# A nanobody against a Fusobacterium MarR regulator

The surface that this nanobody covered was built from helices and loops. Leu39, Leu42 and Phe43 formed a hydrophobic patch on a helix, with the acidic Glu46 in a loop just beyond. Nearby, a helix ending in Glu72, Lys73 and Lys74 opened into a loop of Gly75, Phe76, Leu77 and Phe78. All belonged to our target, a MarR family transcriptional regulator from Fusobacterium.

The target sequence: MITINTLAYDICYTARKIYQFLTNEFKKFDITPEQFIILATLFEQEGISQMDLALKLDKDKNTVKAIIDNLEKKGFLFKGENKIDKRASLSL

The starting nanobody: QVQLVESGGGLVQAGGSLRLSCTASGRSISDYSMAWFRQAPGKERDRVSAINPSGESTWYHDSVKGRFTISRDNAKNTVYLQMNSLKPEDTAVYYCAATSSIIVKFEELYQYWGQGTQVTVSS

Folding the sequences together gives this model.
């Protein structure tokens, strides 16, 4: 049956077009859509560890670390440990 | 409530140096990231430099790297901006600002602002 393949194609095509649009919109802020999603998540949960962030976004842990390192280099955030509360799982 | 007061601005010749101070009152700023912003006439306000609560991490705009140094003394509740090799393009009102967020890029996340100090660099 071909119907599932047609739906999968439409979903992928639509996602690609949305991603292209967001990429163009975010150029004026010097960020990618993935960087924006991470910043938005950090804004909502500033104590989240990189491991929990990777799990929440269904991303590889090393990929999340690379994105966060890039955001820090661009001056969007300061990566650092919470000096007072290690149990808040903040490993940025 | 935190009140931020900048000082140390003034008129200086190109190539000169100034040191800006930002002293906080009302509450300790030791848990805040701090930043210096500047706004030249007819331009939008831009972030010049930022420093995390401990002072161990800093960020500088490319236009000031190697010339400006941000630092803080939490015991004195004060943040500094040492400005060396000043250029006419550095002429602006400089603002000190504080945020409790780990996100330090966006001025909308800064909760407290000073009133600004004028820096004028003549050629």
């Amino acid at each position: 049956m071909i119907t599932i393949n047609t739906l999968a194609y439409d979903i992928c095509y639509t996602a690609r077009k949305i991603y292209q649009f967001l990429t163009n919109e975010f150029k004026k802020f010097d960020i990618t859509p993935e960087q924006f999603i991470i910043l938005a998540t950090l804004f909502e949960q500033e104590g989240i560890s990189q491991m929990d962030l990777a799990l929440k976004l269904d991303k590889d842990k090393n990929t999340v670390k690379a994105i966060i390192d890039n955001l820090e280099k661009k001056g969007f955030l300061f990566k650092g440990e919470n000096k007072i509360d290690k149990r808040a799982s903040l490993s940025l | 409530q935190v009140q931020l007061v900048e000082s140390g601005g003034g008129l200086v010749q190109a190539g000169g140096s100034l040191r800006l101070s930002c002293t906080a009152s009302g509450r300790s700023i030791s848990d805040y990231s701090m930043a210096w912003f500047r706004q030249a006439p007819g331009k939008e306000r831009d972030r010049v430099s930022a420093i995390n609560p401990s002072g161990e991490s800093t960020w500088y705009h490319d236009s000031v790297k190697g010339r400006f140094t941000i630092s803080r003394d939490n015991a004195k509740n004060t943040v500094y901006l040492q400005m060396n090799s000043l250029k006419p393009e550095d002429t602006a009102v400089y603002y000190c600002a504080a945020t409790s967020s780990i996100i330090v890029k966006f001025e909308e996340l800064y909760q407290y602002w000073g009133q600004g100090t004028q820096v004028t660099v003549s050629s």

Every structure was computed, and every effect came from comparing modelled interfaces, with nothing measured. Residues are numbered sequentially along each chain, without an antibody scheme.

At the start, the binder's CDR3 lay along the target's loop, bonding backbone to backbone with Phe76 and Phe78, and reached across to the helical patch and Glu46. CDR2 gathered around the target's Phe78, while the binder's framework Arg47 hydrogen-bonded to the backbone of target Gly75. Each step made one replacement in the parent sequence, meaning the best design up to that point.

## CDR3 across the loop and the helical patch

We began in CDR3 with Val104 to Gly, and predicted affinity fell sharply. Valine had rested against the target's Leu77 and Phe78 while its backbone paired with Phe76. With glycine, the binder could not be placed reliably. Losing the side chain probably both removed packing and loosened the backbone.

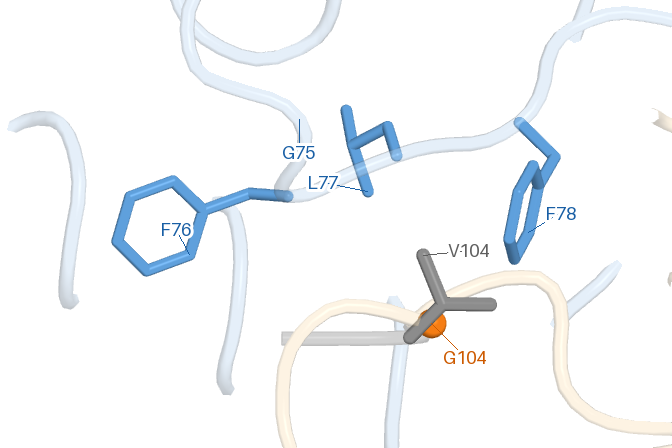
Val104 to Gly beside target Gly75 through Phe78, with the old side chain in gray, the new in orange and target residues in blue. Each close-up shows one of several predicted models, with close polar atoms joined by dashes; a bond that most other predictions lack is treated as absent in the text.

Val104 to Ile left predicted affinity about level. Isoleucine, branched like valine, kept the same contacts and also reached the target's Gly75. The extra carbon brought no evident benefit, so the parent sequence kept valine.

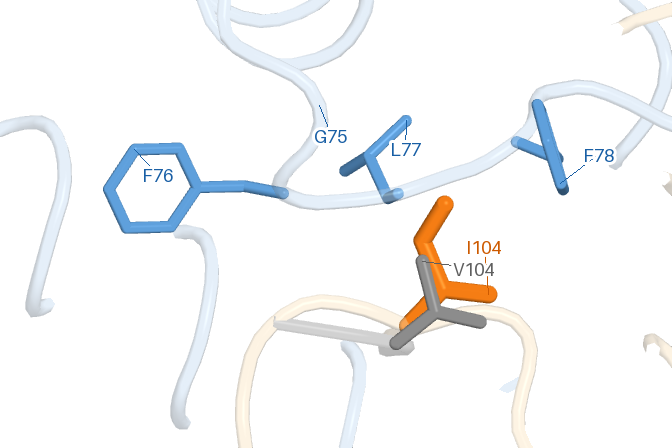
Val104 to Ile, with target Gly75, Phe76, Leu77 and Phe78.

Val104 to Phe was expected to reduce affinity. The ring spread along the target from Gly75 to Phe78, and the backbone bond survived. Around target Phe78, the binder's Ser33 came into contact and its Trp59 drew away. The large ring may have disturbed the fit even as it touched more surface.

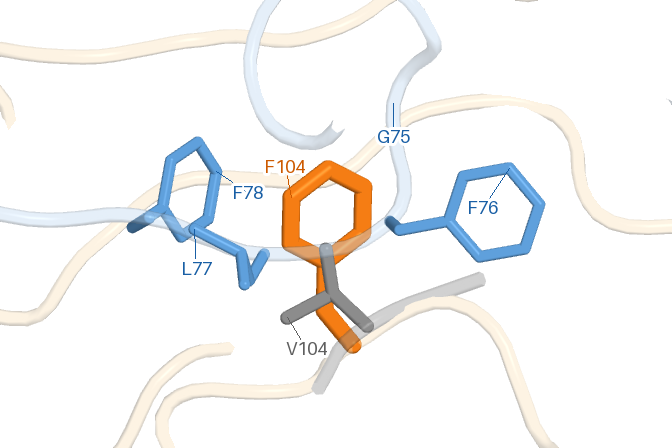
Val104 to Phe against the target loop from Gly75 to Phe78.

Next door, Ile103 to Trp lowered predicted affinity. Isoleucine had nestled among the target's Leu39, Leu42 and Phe43. Tryptophan retained those partners and extended to Glu46, Phe76 and Leu77, which suggested that the shape of the side chain mattered more than its reach.

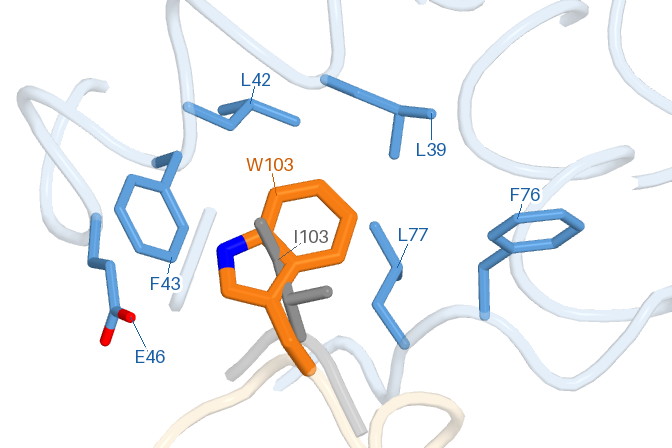
Ile103 to Trp among target Leu39, Leu42, Phe43, Glu46, Phe76 and Leu77.

With Lys105 to Gly, also in CDR3, predicted affinity hardly moved. The lysine's packing against target Phe76 disappeared, but the backbone bond to that residue held. The binder settled differently and its Phe106 met the target's Leu39, perhaps making up for the missing side chain.

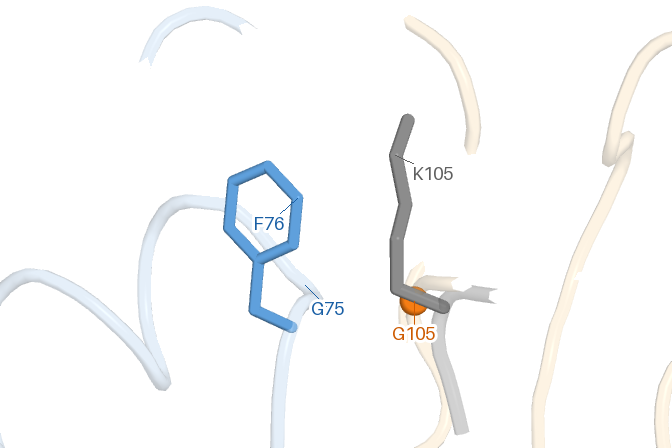
Lys105 to Gly beside target Gly75 and Phe76.

## CDR2 and CDR3 around the target's Phe78 loop

In CDR2, Ile51 to Leu made little difference to predicted affinity. Both isomers only grazed the target's Phe78, so moving the branch presumably altered little at the interface.

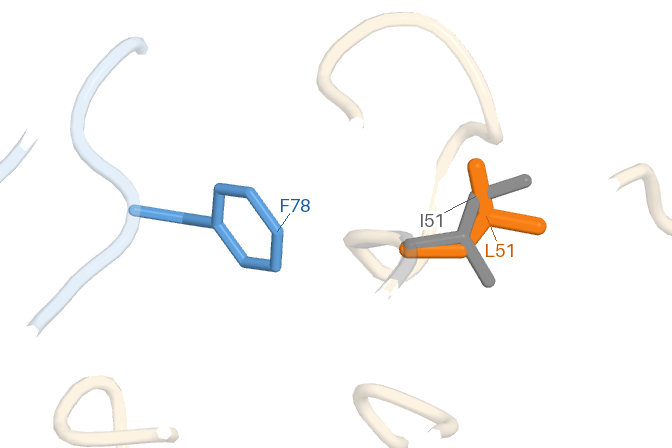
Ile51 to Leu near target Phe78.

Back in CDR3, Val104 to His was expected to leave affinity much as it was. Histidine preserved valine's contacts and added packing against the target's Gly75 and Phe76. The binder shifted, and its Ile103 left target Phe43. That adjustment may have accommodated a ring somewhat smaller than phenylalanine's.

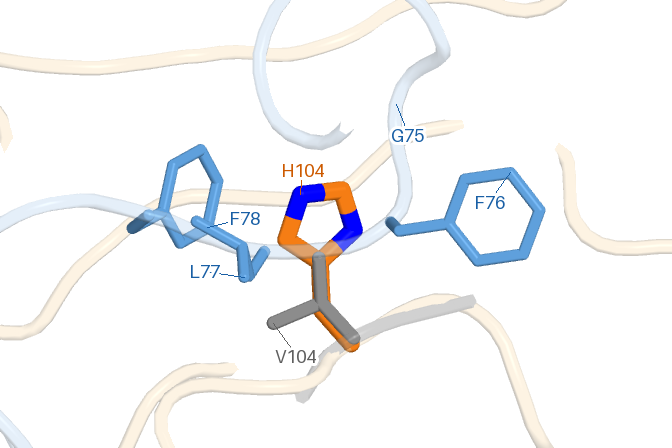
Val104 to His, with target Gly75 through Phe78.

For Trp59 to Tyr in CDR2, predicted affinity held steady. Tryptophan had hydrogen-bonded to the backbone of target Lys74 and leaned on Gly75 and Phe78, whereas tyrosine simply lay against Lys74 and Gly75. Elsewhere, the binder's Ser100 gained a backbone hydrogen bond to target Asn82 and contact with Ile84, possibly offsetting the losses.

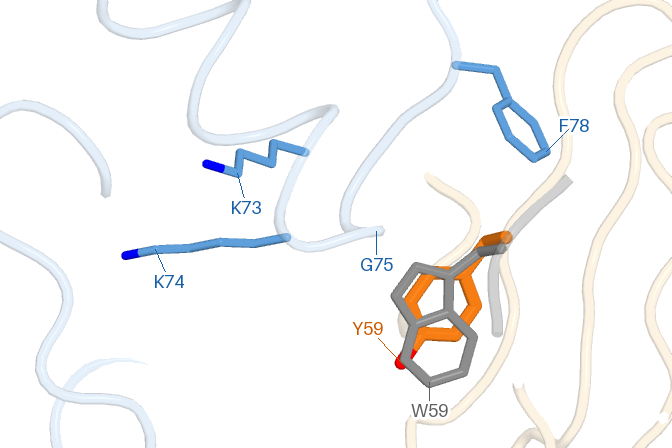
Trp59 to Tyr beside target Lys73, Lys74, Gly75 and Phe78.

Ser54 to Tyr had no clear effect on predicted affinity. This CDR2 position made no lasting contact with the target, even with the much longer side chain.

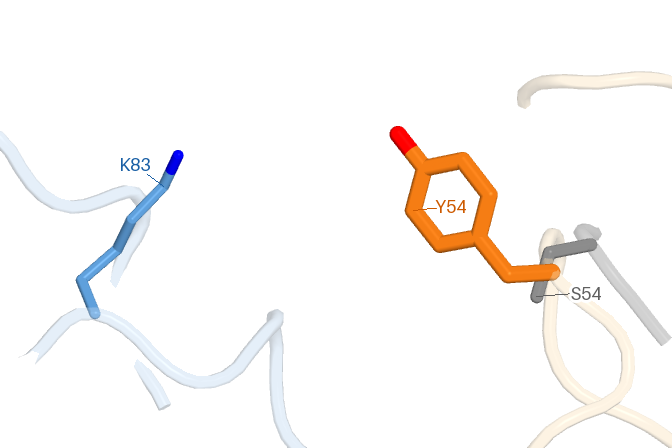
Ser54 to Tyr, shown with target Lys83.

## CDR3 at the helical patch and Glu46

The parent sequence was still the starting nanobody when Ile103 to Thr sent predicted affinity steeply down. Isoleucine's seat on the target's Leu39, Leu42 and Phe43 gave way to a complex too uncertain to interpret. Threonine is shorter and carries a hydroxyl, probably a poor match for such an oily patch.

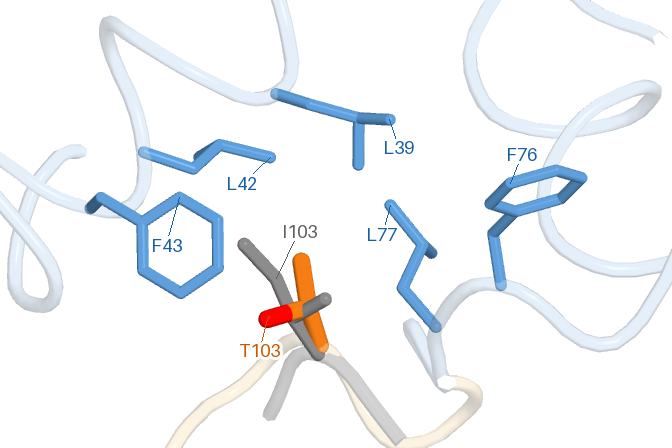
Ile103 to Thr, with target Leu39, Leu42, Phe43, Phe76 and Leu77.

Ile103 to Val was expected to reduce affinity, though less severely. Valine still touched the target's Leu39 but fell short of Leu42 and Phe43. Taken with threonine and tryptophan, it pointed to a site suited to a nonpolar side chain of about isoleucine's size.

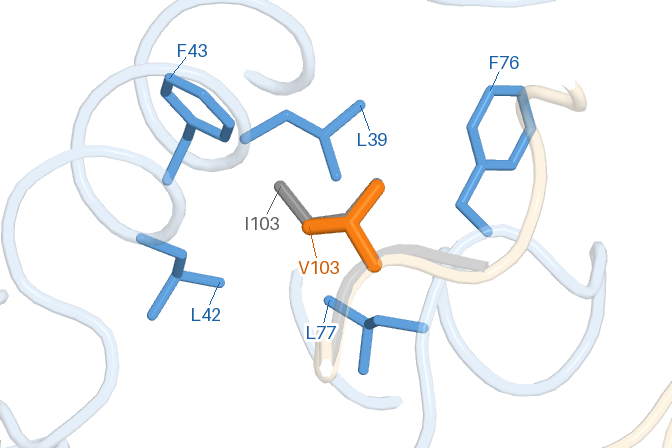
Ile103 to Val facing target Leu39, Leu42, Phe43, Phe76 and Leu77.

With Ile102 to Ser, predicted affinity rose, and this replacement entered the parent sequence. Isoleucine had pressed against the target's Leu42 and Glu46. Serine gave up that packing, kept the backbone bonds to Glu46 and Phe78, and added a hydrogen bond from its hydroxyl to Glu46. Meanwhile, the binder's Ser101 lost its own bond to that glutamate, and its Trp59 parted from target Phe78. A small hydrogen-bond donor was plausibly a better neighbour for a carboxylate than a hydrocarbon had been.

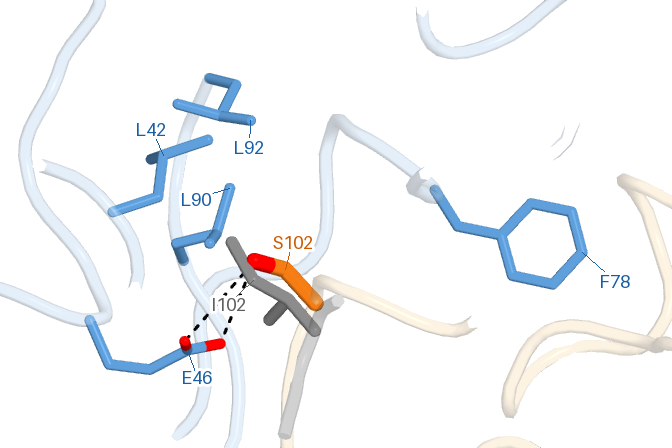
Ile102 to Ser among target Leu42, Glu46, Phe78, Leu90 and Leu92.

## CDR2 against Phe78

Ala50 to Ile, in CDR2, was expected to reduce affinity greatly. Both residues touched the target's Phe78, but with isoleucine the binder's Trp59 returned to that ring and lost its bond to the backbone of target Lys74. Crowding was a likely cause. The lost bond alone seemed insufficient, since tyrosine at position 59 had done without it.

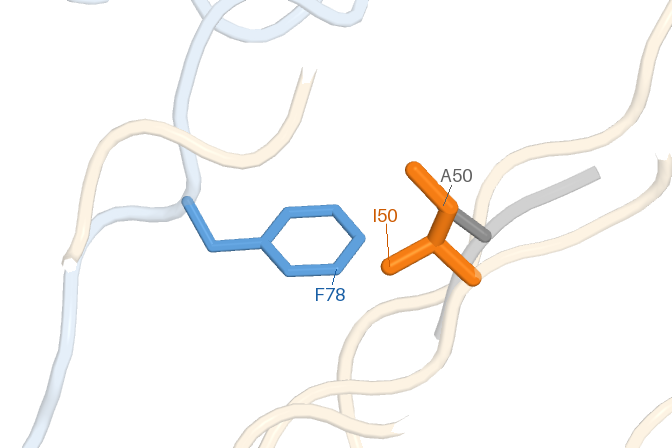
Ala50 to Ile against target Phe78.

After Thr58 to Asp, predicted affinity stayed about the same. Old and new residues merely brushed the target's Phe78, and the added charge in CDR2 found no evident partner.

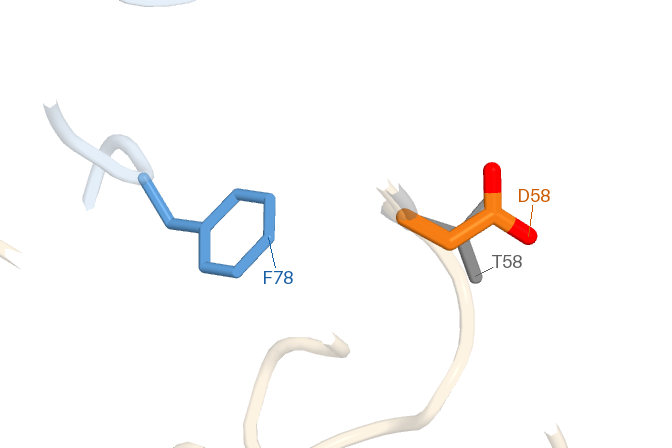
Thr58 to Asp near target Phe78.

## Glu46 and the rim of the interface

Ser100 to Trp, in CDR3, brought a fall in predicted affinity. Serine had scarcely reached the target's Glu46, while tryptophan lay against it. The binder's Ser101 regained its bond to that glutamate, but its Trp59 lost the bond to target Lys74. A bulky ring beside the acid may have hindered its hydration or strained the wider fit.

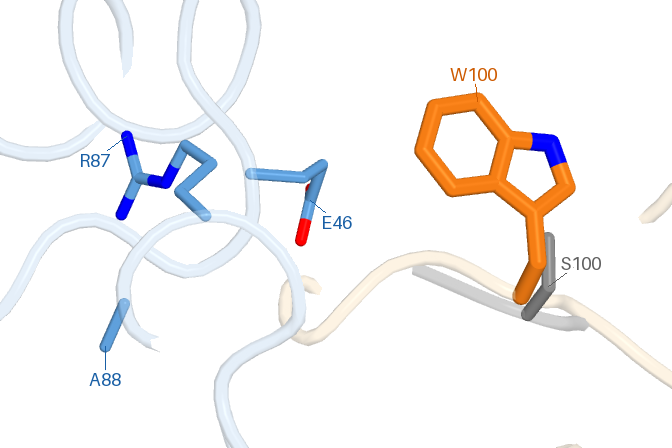
Ser100 to Trp, with target Glu46, Arg87 and Ala88.

Over in CDR1, Asp31 to His left predicted affinity essentially unchanged. Neither residue engaged the target consistently, which probably explained why removing the charge mattered so little.

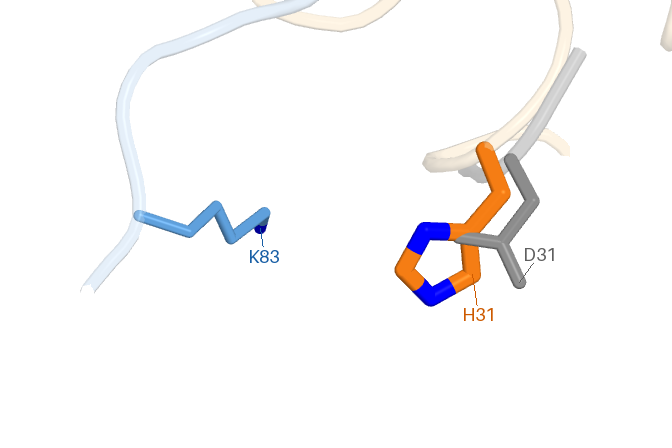
Asp31 to His, shown with target Lys83.

Ser101 to Lys, in CDR3, was expected to enhance affinity, and it joined Ser102 in the parent sequence. Serine at 101 had by then been only in glancing contact with the target's Glu46, whereas lysine lay alongside it. The binder's Ser33 also met target Phe78, and its Ser102 met target Leu42. Attraction between opposite charges was a reasonable explanation, although the model showed packing without a defined salt bridge.

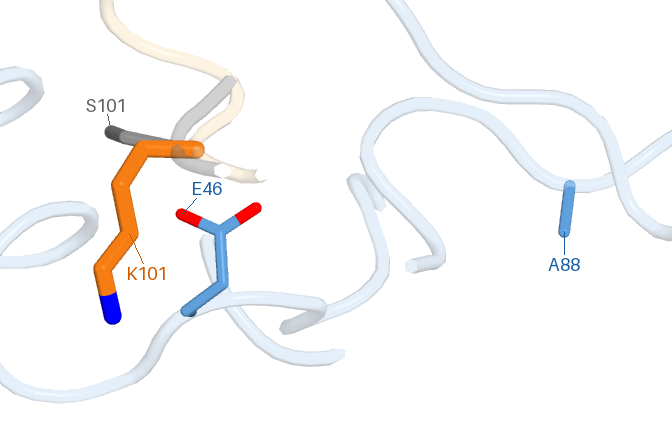
Ser101 to Lys beside target Glu46 and Ala88.

Lys101 to Glu produced a large drop in predicted affinity. Where lysine had rested against the target's Glu46, one negative charge now sat close to another. The order at this position, positive ahead of neutral and negative far behind positive, supported an electrostatic reading.

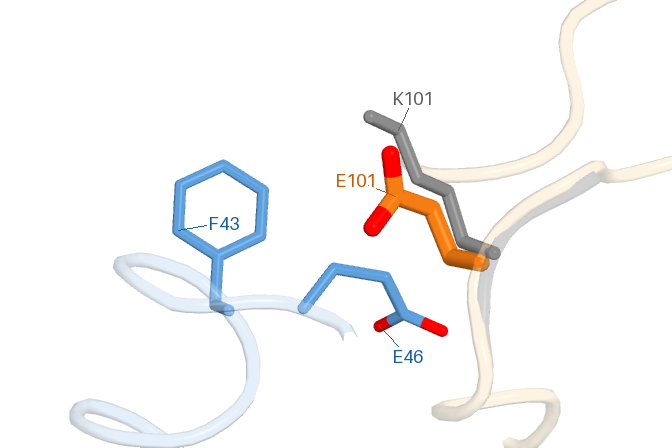
Lys101 to Glu beside target Phe43 and Glu46.

## CDR3 against Leu77 and Phe78

With Val104 to Asn, predicted affinity fell. Asparagine kept the backbone bond to the target's Phe76 and the packing against Leu77 and Phe78, so the contacts did not explain the loss. Its amide may have been costly to bury there, although the tolerance of histidine argued against polarity as the whole story.

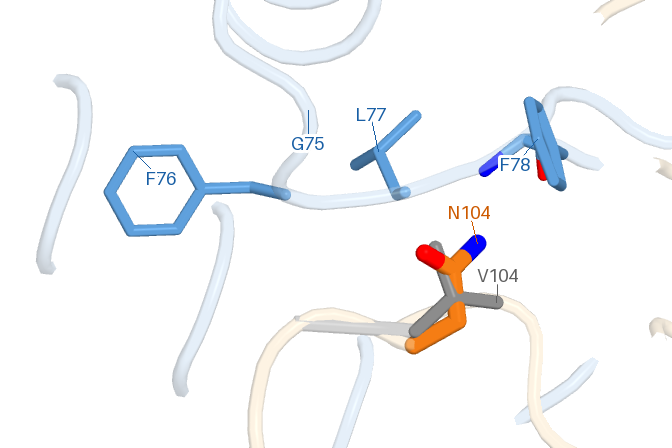
Val104 to Asn, with the old binder laid onto the new pose beside target Gly75 through Phe78.

## The whole interface

The best design carried Ile102 to Ser and Ser101 to Lys. Its predicted affinity stood far above that of the start, and its interface was modelled with moderate confidence.

Its sequence: QVQLVESGGGLVQAGGSLRLSCTASGRSISDYSMAWFRQAPGKERDRVSAINPSGESTWYHDSVKGRFTISRDNAKNTVYLQMNSLKPEDTAVYYCAATSKSIVKFEELYQYWGQGTQVTVSS

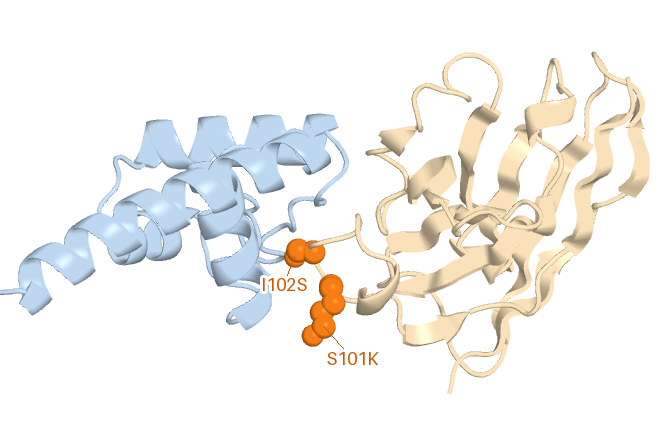
The final complex, with the target in pale blue, the binder in pale orange and the changed side chains, Lys101 and Ser102, as orange spheres.

So what did this target want from a binder? The predictions favored a CDR3 whose backbone paired with the target's Phe76 and Phe78, through binder positions 102, 104 and 105. Position 103 was best served by isoleucine, spanning the helical patch. Position 104 suited valine or isoleucine and tolerated histidine, while the side chain at 105 was dispensable. The binder's Arg47, Phe106 and Leu109 also made contact but went untested.

Facing the target's Glu46, the predictions favored a positive side chain at binder position 101 and a small hydrogen-bond donor at 102. Against the target's Phe78, they favored keeping binder position 50 small, and either tryptophan or tyrosine served at 59. They argued against an acid at 101, added bulk at 50 or 100, a shorter, polar or much larger residue at 103, and glycine, phenylalanine or asparagine at 104.